# Reviewing a minibinder against RecO

The target is the DNA repair protein RecO from the Parcubacteria group. The site spans several helices and a neighbouring strand, with hydrophobic side chains lying among acidic and basic ones. A binder must therefore bury nonpolar surface without stranding the charges around it.

Target sequence: MLTLAIIIKKQNTNEYDQLISCYTKELGKITAIAKSILKHSSVQAMHLDVLNLVEFDLVGGSVGHRPWRGPAESGGWRMPIITGAQCAKPYLRIKSSLSSFAAASFFMEVLDKIIFDGEKDEDLWKFITETLEKLDSNSANLLSVFRNSQAELLKRLGYFPMIDRCVLCSLEMSPERDREGSQRASVSYGMRNTEGWSLSLEMGGALCRNCFLLGSRGMLLKTADWACLRRQAYLSSPDFSESPKEIRRSVLDGLFEYTFDTKFRSLDFLYQVVK

Starting 76-residue minibinder: MDIVLDRLAKLMAEAFKDGDEERLESLFEFMVEAFGFYDEDFDRDFFRRRFSNYISEEDLEELLDKIFDAYDERNR

Predicted starting complex, target first:
């Protein structure tokens, strides 16, 4: 069968063959065998490089509802075999910069660690391919594309928190005010008074000061982190006004790492190469 | 992909020269994750070619020893 796929990672399995972990349009996340790829020149191997969009010709294998039959039945002889591969898009602009490569690698790492195998998802496929296209564009707005895409992915996965009101008592956040009680013009951008508020990932949203103090577990956030979450909650398009000179960890990174209980090495790398 | 690997090797060589062990380890861990560390093409000669433009021949063998010691520990 023919399918488009994005190469996530490669692993040698013997002297001649590779296991290819990829995210496919037609089959979701799969592992496939590239037979005899190491015996010849690396011409076909170059088509299978990590972070390539590739057109696969696949044969054999089984996807979907197959009963588990024990460790001896895992993977190998039931994997699809790649009989043809043609790189459709190598994403050369992503690969020309460490920062864009790190950003793209984050989305590959989410696919690798978080997304279940064998589940076709056309909406996620379109999101990932569109995200890679945006990162591969000649744009000066790498951070904005990355943050907006992180937030959109959290929304698509169902883990973007409810931040309009306390999840326990329904208290709404008040608009930000100066010490004289006047609403500051700089807070008209949907900002709220976040003093004493925390984020509960367990409950999926914000906790007011009182609920936090009564022993509810939460993560204290800076005002800038609350502003980031609120902006992403209300915006459906990229915000090009955000162009920081110094990239550092955001609340969005923490949401991914806490929600999925894993570290993302691509994030560590991003913050080392963009300084 | 060769461009990314070359730039990463430059950063790792710089971290080694600076004695920044934490940075060197972090860059190495990303390289393994991103490039399929179990690939037989990721051998000592592959890394030697990548670092040779950024570090002296004497220091190169020390850097390679650190890298392959870390690789062996990771794969235990």
């Amino acid at each position: 069968m023919l399918t488009l796929a994005i190469i996530i990672k490669k692993q040698n399995t013997n002297e001649y063959d590779q296991l290819i972990s990829c995210y496919t349009k037609e089959l979701g996340k799969i592992t496939a065998i590239a037979k005899s790829i190491l015996k010849h020149s690396s011409v076909q191997a170059m088509h299978l490089d990590v972070l390539n969009l590739v057109e696969f010709d696949l044969v054999g294998g089984s996807v979907g509802h197959r009963p588990w039959r024990g460790p001896a039945e895992s993977g190998g002889w039931r994997m699809p075999i790649i009989t043809g591969a043609q790189c459709a898009k190598p994403y050369l602009r992503i690969k020309s910069s460490l920062s864009s490569f790190a950003a793209a690698s984050f989305f590959m790492e989410v696919l690798d660690k978080i997304i279940f195998d064998g589940e076709k998802d056309e909406d996620l496929w379109k999101f990932i391919t569109e995200t890679l296209e945006k990162l591969d564009s000649n744009s000066a707005n790498l951070l904005s594309v990355f943050r907006n895409s992180q937030a959109e992915l959290l929304k698509r996965l169902g883990y973007f928190p409810m931040i309009d009101r306390c999840v326990l008592c329904s208290l709404e956040m008040s608009p930000e005010r100066d010490r004289e009680g006047s609403q500051r013009a700089s807070v008209s951008y949907g900002m709220r008074n976040t003093e004493g508020w925390s984020l509960s990932l367990e409950m999926g949203g914000a906790l007011c000061r009182n609920c936090f103090l009564l022993g509810s577990r939460g993560m204290l956030l800076k005002t800038a982190d609350w502003a980031c979450l609120r902006r992403q909650a209300y915006l459906s398009s990229p915000d090009f006004s955000e162009s920081p000179k110094e990239i550092r960890r955001s609340v969005l990174d923490g949401l991914f790492e806490y929600t999925f209980d894993t570290k993302f090495r691509s994030l560590d790398f991003l913050y080392q190469v963009v300084k | 992909m060769d461009i990314v690997l070359d730039r990463l090797a430059k950063l790792m060589a710089e971290a080694f020269k600076d004695g920044d062990e934490e940075r060197l380890e972090s860059l190495f861990e990303f390289m393994v994750e991103a490039f399929g560390f179990y690939d037989e093409d990721f051998d000592r000669d592959f890394f030697r070619r990548r670092f040779s433009n950024y570090i002296s021949e004497e220091d190169l063998e020390e850097l390679l020893d650190k890298i392959f010691d870390a690789y062996d520990e990771r794969n235990r």

All structures and effects described here are model predictions, and none has been tested by experiment. Each mutant is built on, and compared with, the best design so far, called the baseline. The first baseline is the starting design, which the model cannot place reliably on RecO.

## 1. Glu29Gln

Given Glu29Gln, the mutant is expected to bind about as well as the baseline. The swap removes a charge from binder helix 2, and the new amide rests against the target's Arg265. With no reliable starting pose, there is no old contact to compare. The swap is dropped.

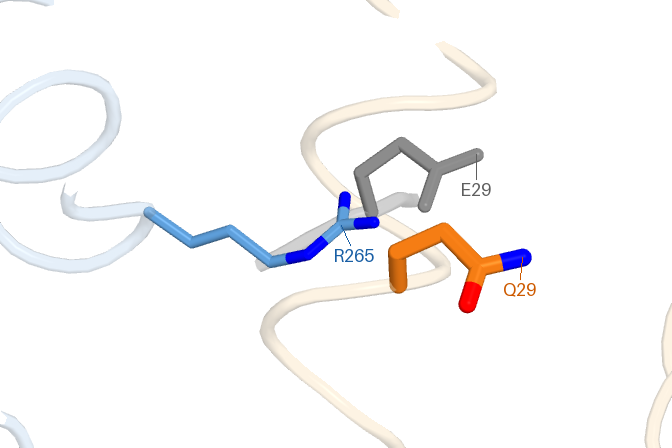
Glu29Gln near Arg265, with the old side chain in gray, the new one in orange and target residues in blue. These views use one predicted model apiece and draw its polar contacts as dashes; some don't hold up in repeat predictions, and the text doesn't count them.

## 2. Phe37Met

Phe37Met is predicted to bind better than the baseline. A flexible side chain replaces a ring in the binder loop after helix 2, and the complex now has a credible pose. Met37 only grazes the target's Lys10, so its contacts do not explain the gain. This mutant becomes the baseline.

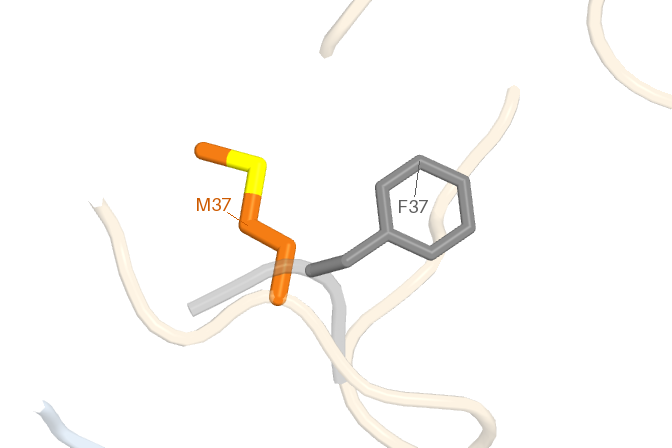
Phe37Met, with no target residue close enough to be drawn.

## 3. Glu33Leu

Carrying Glu33Leu, the binder is predicted to attach less firmly. Glu33, on helix 2, forms a salt bridge with the target's Lys113 and leans on Arg265, but also sits near the like charges of Glu109 and Asp112. With leucine the pose becomes uncertain. Leucine removes the repulsion, yet apparently offers too little to replace the salt bridge. The baseline stays.

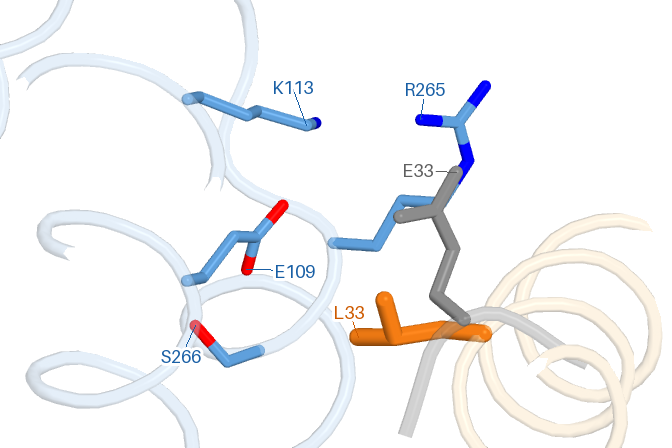
Glu33Leu with the target's Glu109, Lys113, Arg265 and Ser266.

## 4. Arg23Ala + Ser26Ala + Glu58Leu

With Arg23Ala + Ser26Ala + Glu58Leu, binding would probably be compromised. On binder helix 2, Ser26 hydrogen-bonds to the target's Gln272 and Arg23 brushes the same residue, while Glu58 on helix 4 has no lasting target contact. The mutant cannot be placed reliably. Losing polar contact with Gln272 may contribute, but no swap is isolated, and none is kept.

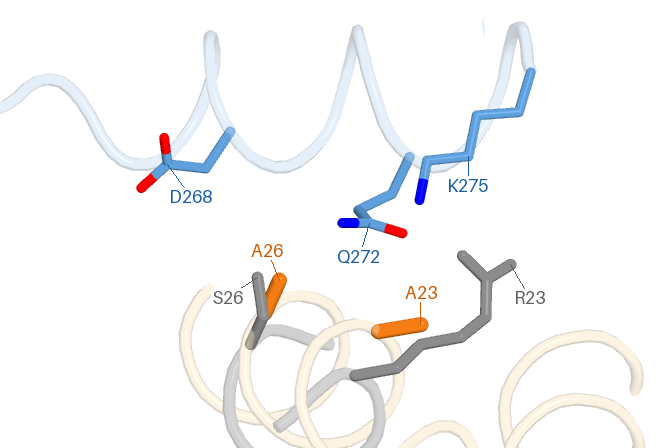
Ser26Ala and Arg23Ala with the target's Asp268, Gln272 and Lys275.

## 5. Val4Leu + Arg7Met + Leu11Thr

For the Val4Leu + Arg7Met + Leu11Thr mutant, predicted affinity stays about level. All three lie on binder helix 1. Leu4 keeps valine's contacts with the target's Lys95 and Phe101 and adds Leu98. Met7 gives up arginine's hydrogen bond to the Ser96 backbone but lies along Ser96, Ser97 and Leu98. Thr11 only skims Leu98, which leucine sat against.

Elsewhere, the hydrogen bond to the target's Gln272 passes from the binder's Ser26 to Arg23. Gains and losses may cancel, and the baseline is unchanged.

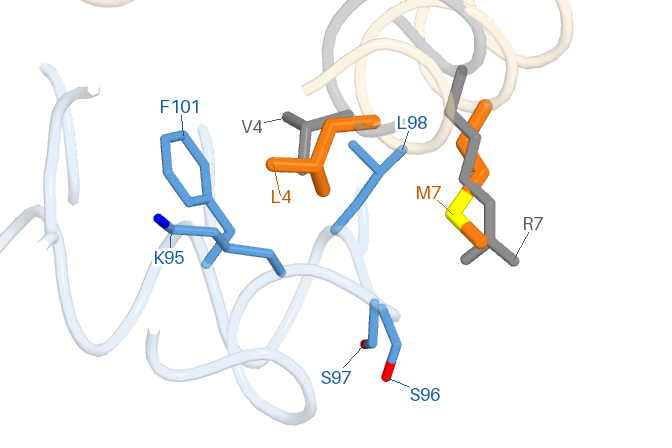
Val4Leu and Arg7Met with the target's Lys95, Ser96, Ser97, Leu98 and Phe101.

## 6. Leu8Ile + Leu11Thr + Leu27Gly

Binding after Leu8Ile + Leu11Thr + Leu27Gly is predicted to improve. On helix 1, Ile8 and Thr11 preserve the leucines' contacts with the target's Phe269 and Leu98, respectively. On helix 2, Gly27 gives up most of its predecessor's contact with Phe269. The binder's Glu22 gains a hydrogen bond to Gln272 as Ser26 loses its own.

Trimming these side chains may let the helices settle better around Phe269, though no single swap can be credited. All three enter the baseline.

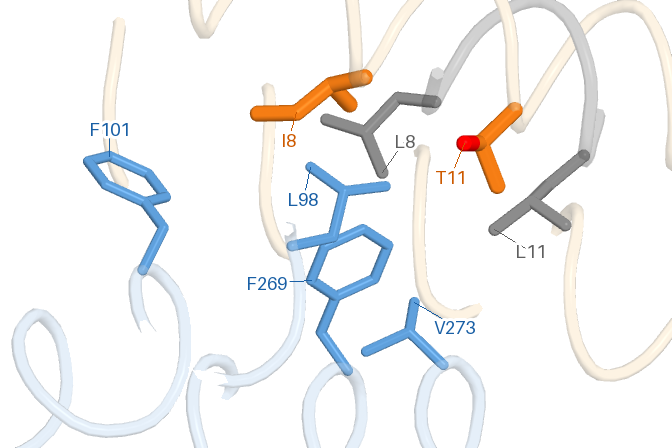
Leu8Ile and Leu11Thr with the target's Leu98, Phe101, Phe269 and Val273.

## 7. Arg7Tyr + Phe30Met + Tyr38Phe

Given Arg7Tyr + Phe30Met + Tyr38Phe, the mutant is expected to fall far short of the baseline. Arg7 hydrogen-bonds to the backbone of the target's Lys95 and Ser96. Phe30, on helix 2, nestles among Phe101, Ser105, Ser266 and Phe269. The loop residue Tyr38 lies along Asn12 to Asn14 and hydrogen-bonds to the Thr13 backbone. With all three altered, no dependable pose remains, and the cause cannot be assigned. The set is discarded.

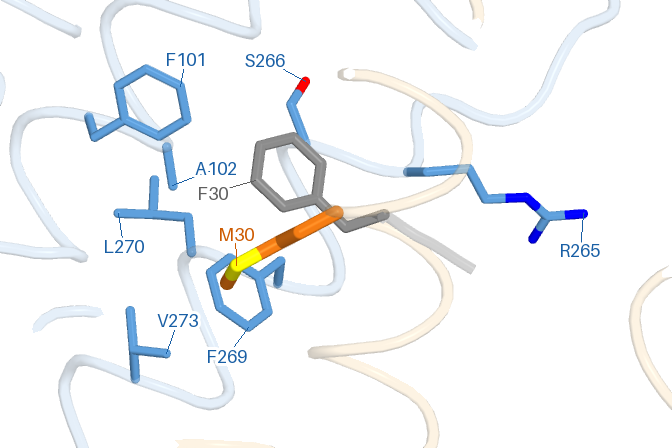
Phe30Met overlaid on the baseline pose, with target residues including Phe101, Ser266 and Phe269.

## 8. Arg7Phe

Arg7Phe alone is predicted to bind far worse than the baseline. Phenylalanine cannot reproduce arginine's hydrogen bonds to the target backbone, and the pose is lost. Since methionine was tolerated in mutant 5, albeit alongside other swaps, shape probably matters too: a long, flexible chain may follow the surface from Ser96 to Leu98 where a rigid ring cannot. Arg7 stays.

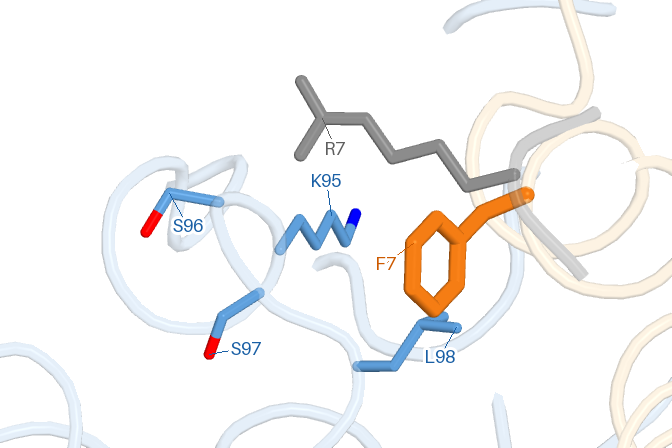
Arg7Phe overlaid on the baseline pose, with the target's Lys95, Ser96, Ser97 and Leu98.

## 9. Glu22Asp + Phe30Tyr + Tyr38Leu

Carrying Glu22Asp + Phe30Tyr + Tyr38Leu, the binder is expected to attach far less firmly. Asp22 shortens the side chain that reaches the target's Gln272, Tyr30 adds a hydroxyl near Phe269, and Leu38 lacks the ring and hydroxyl that lay by Thr13. The model finds no convincing pose. Any of these swaps could be responsible, and none is retained.

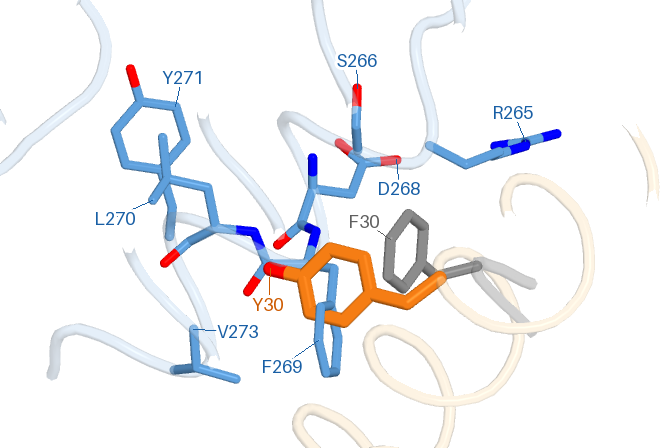
Phe30Tyr overlaid on the baseline pose, with target residues including Ser266, Phe269 and Leu270.

## 10. Val4Ser

With Val4Ser, binding would probably be severely compromised. Val4 sits against the target's Lys95 and Phe101, and with serine the binder has no clear placement. Leucine was accommodated in mutant 5, which suggests that this position needs nonpolar bulk that a small hydroxyl side chain cannot supply. Valine is kept.

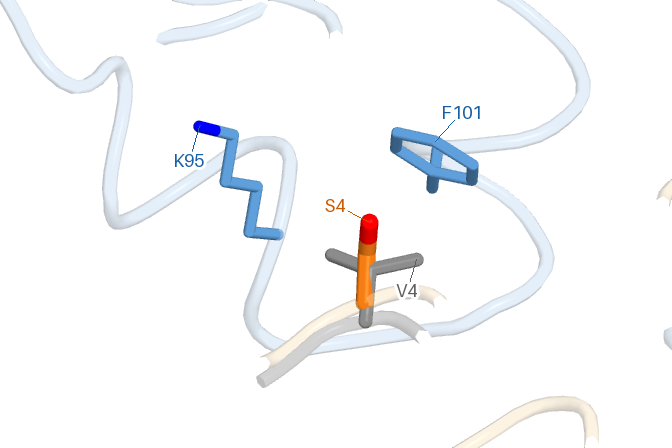
Val4Ser overlaid on the baseline pose, with the target's Lys95 and Phe101.

## 11. Gly36Phe

For the Gly36Phe mutant, predicted affinity falls sharply. Gly36, in the loop after helix 2, makes only glancing contact with Lys10 on the target's strand, yet replacing it leaves the pose unresolved. A ring may crowd the strand, or the loop may need backbone angles that favor glycine. The swap is rejected.

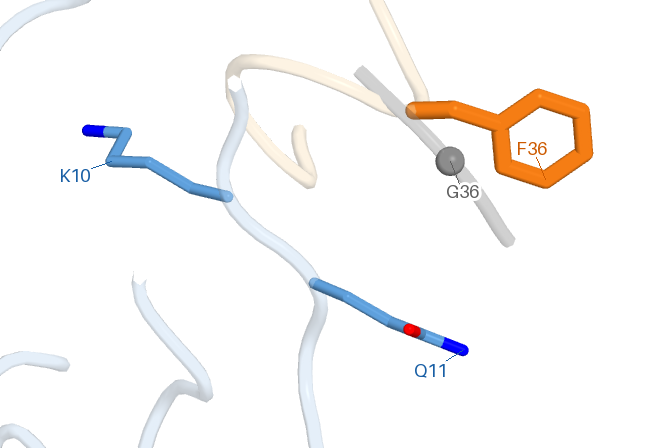
Gly36Phe with the target's Lys10 and Gln11.

## 12. Ile55Ala

Binding after Ile55Ala is predicted to be essentially unchanged. Neither side chain at this binder loop position engages RecO consistently. The binder's Phe35 picks up contact with the target's Phe101, to no evident benefit. The baseline keeps isoleucine.

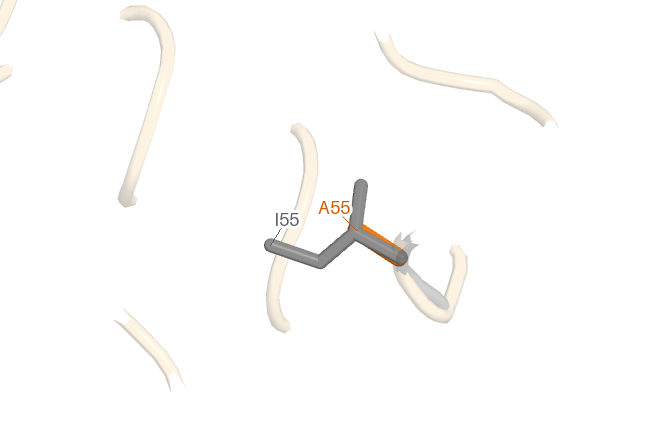
Ile55Ala with the baseline overlaid on the mutant's pose and no target residue close enough to be drawn.

## 13. Phe30Val

Given Phe30Val, the mutant is expected to bind far more weakly than the baseline. The ring bridges the target's Phe101 and Phe269 while touching Ser105 and Ser266, and without it the pose is unreliable. Valine is probably too short to span this space, and is a poorer helix former. Unlike mutants 7 and 9, this one isolates position 30, and phenylalanine stays.

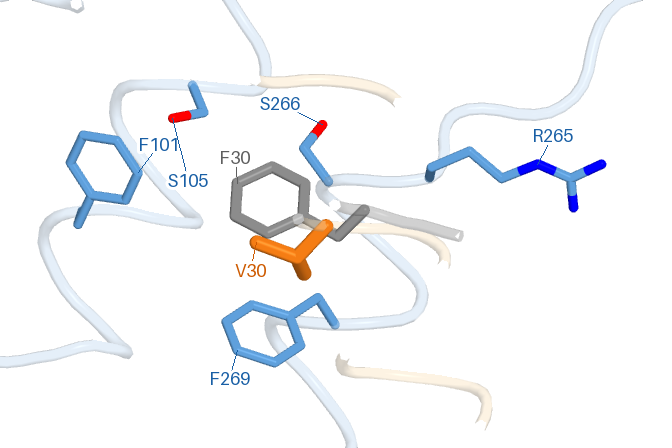
Phe30Val overlaid on the baseline pose, with the target's Phe101, Ser105, Arg265, Ser266 and Phe269.

## 14. Asp43Tyr

Asp43Tyr is predicted to bind worse than the baseline. Asp43, on helix 3, lightly touches the target's Asn12, whereas tyrosine finds no stable partner. The binder's Tyr38 also loses Asn12, and Glu22 loses Gln272. New contacts, including the binder's Ile8 with Leu98 and Phe35 with Phe101, apparently do not compensate. The effect may be indirect, and the swap is set aside.

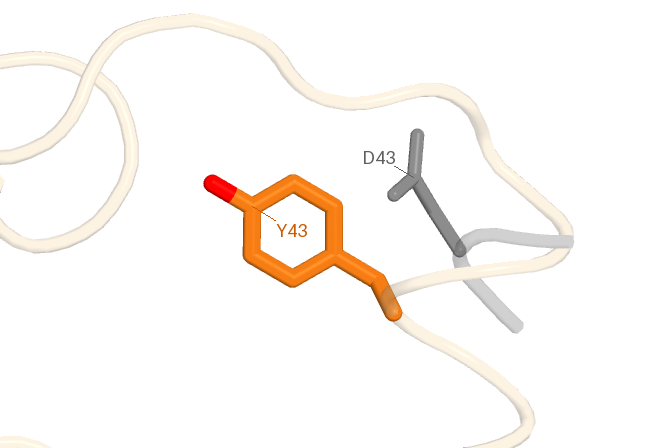
Asp43Tyr with the baseline overlaid on the mutant's pose and no target residue close enough to be drawn.

## 15. Phe35Asp

Carrying Phe35Asp, the binder is predicted to attach much less firmly. Phe35, at the end of helix 2, rests against the target's Val50, and the aspartate mutant has no trustworthy pose. Putting a carboxylate against a nonpolar side chain probably costs both hydrophobic contact and solvation. Phe35 remains.

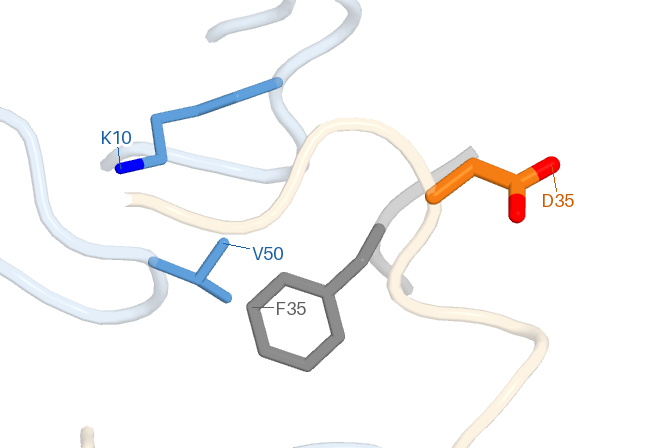
Phe35Asp with the target's Lys10 and Val50.

## 16. Arg7Asn + Glu22Arg + Glu33Asp

With Arg7Asn + Glu22Arg + Glu33Asp, binding would probably be much weaker. The binder shifts on the target. Asn7 still touches Leu98 but makes neither of arginine's backbone hydrogen bonds, and Arg22 loses glutamate's hold on Gln272. Asp33 forms a salt bridge with Arg265 in place of the one with Lys113. That new pair seemingly cannot offset the losses, whose individual costs are unknown. The baseline stands.

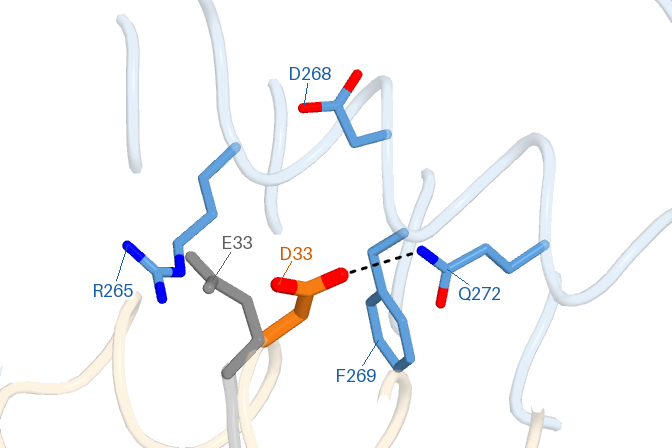
Glu33Asp with the baseline overlaid on the mutant's pose, showing the target's Arg265, Asp268, Phe269 and Gln272.

## 17. Glu33Trp

For the Glu33Trp mutant, predicted affinity rises greatly. Tryptophan gives up the salt bridge to the target's Lys113 but removes the repulsion from Glu109 and Asp112. Its indole lies against Lys9, Met108, Glu109 and Arg265 and hydrogen-bonds to Asp112. The binder's Gly36 also gains a backbone hydrogen bond with Lys10.

Leucine removed the same charge and fared worse, so the gain likely comes from the broad ring and its NH donor, which turns a repelling acid into a partner. The swap is kept.

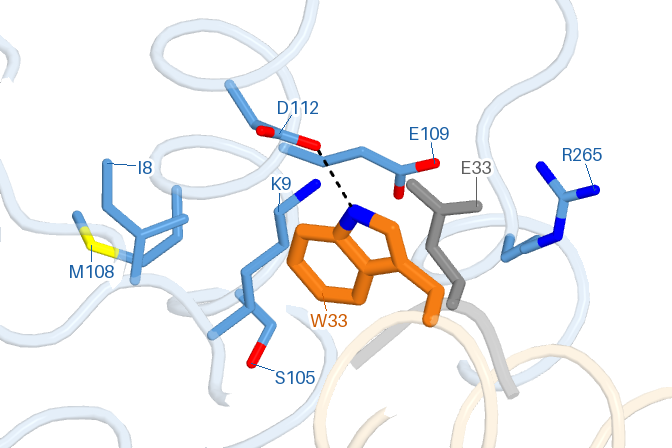
Glu33Trp with target residues including Lys9, Met108, Glu109, Asp112 and Arg265.

## The resulting design

The best design combines Leu8Ile + Leu11Thr + Leu27Gly + Glu33Trp + Phe37Met. It has a confidently modelled interface and is predicted to bind far better than the starting design.

Final sequence: MDIVLDRIAKTMAEAFKDGDEERLESGFEFMVWAFGMYDEDFDRDFFRRRFSNYISEEDLEELLDKIFDAYDERNR

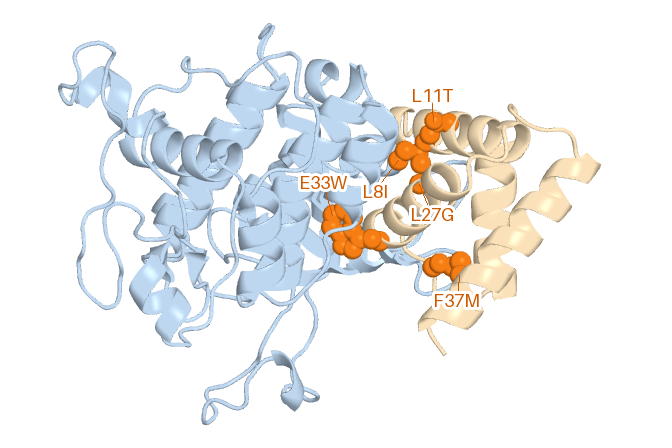
The whole final complex, with the target in pale blue, the binder in pale orange and side chains that differ from the start as orange spheres.

## What RecO wants from a binder

The predictions favor aromatic anchors on binder helix 2: Phe30 between the target's Phe101 and Phe269, Trp33 against Met108 and donating to Asp112, and Phe35 on Val50. On helix 1, they favor a nonpolar residue at position 4 against Phe101 and a long, flexible one at position 7, where arginine can bond to the Lys95 and Ser96 backbone. Ile8, Thr11 and Gly27 are favored as a set around Leu98 and Phe269, and Met37 helps for reasons the contacts leave unclear.

At the edges of the final model, the binder's Ala34 and Gly36 make backbone hydrogen bonds with the target's Lys10, and Asp43 bonds to Asn12. Its Glu22 and Arg23 hold Gln272, while Glu22 and Glu29 pair with Lys275 and Arg265, respectively, though these polar contacts are less well tested.

The predictions argue against shrinking Phe30, putting serine at 4 or an acid at 35, and using leucine at 33. They also disfavor rings at 7, 36 and 43, so aromatic bulk appears to help only where the target has a surface to receive it.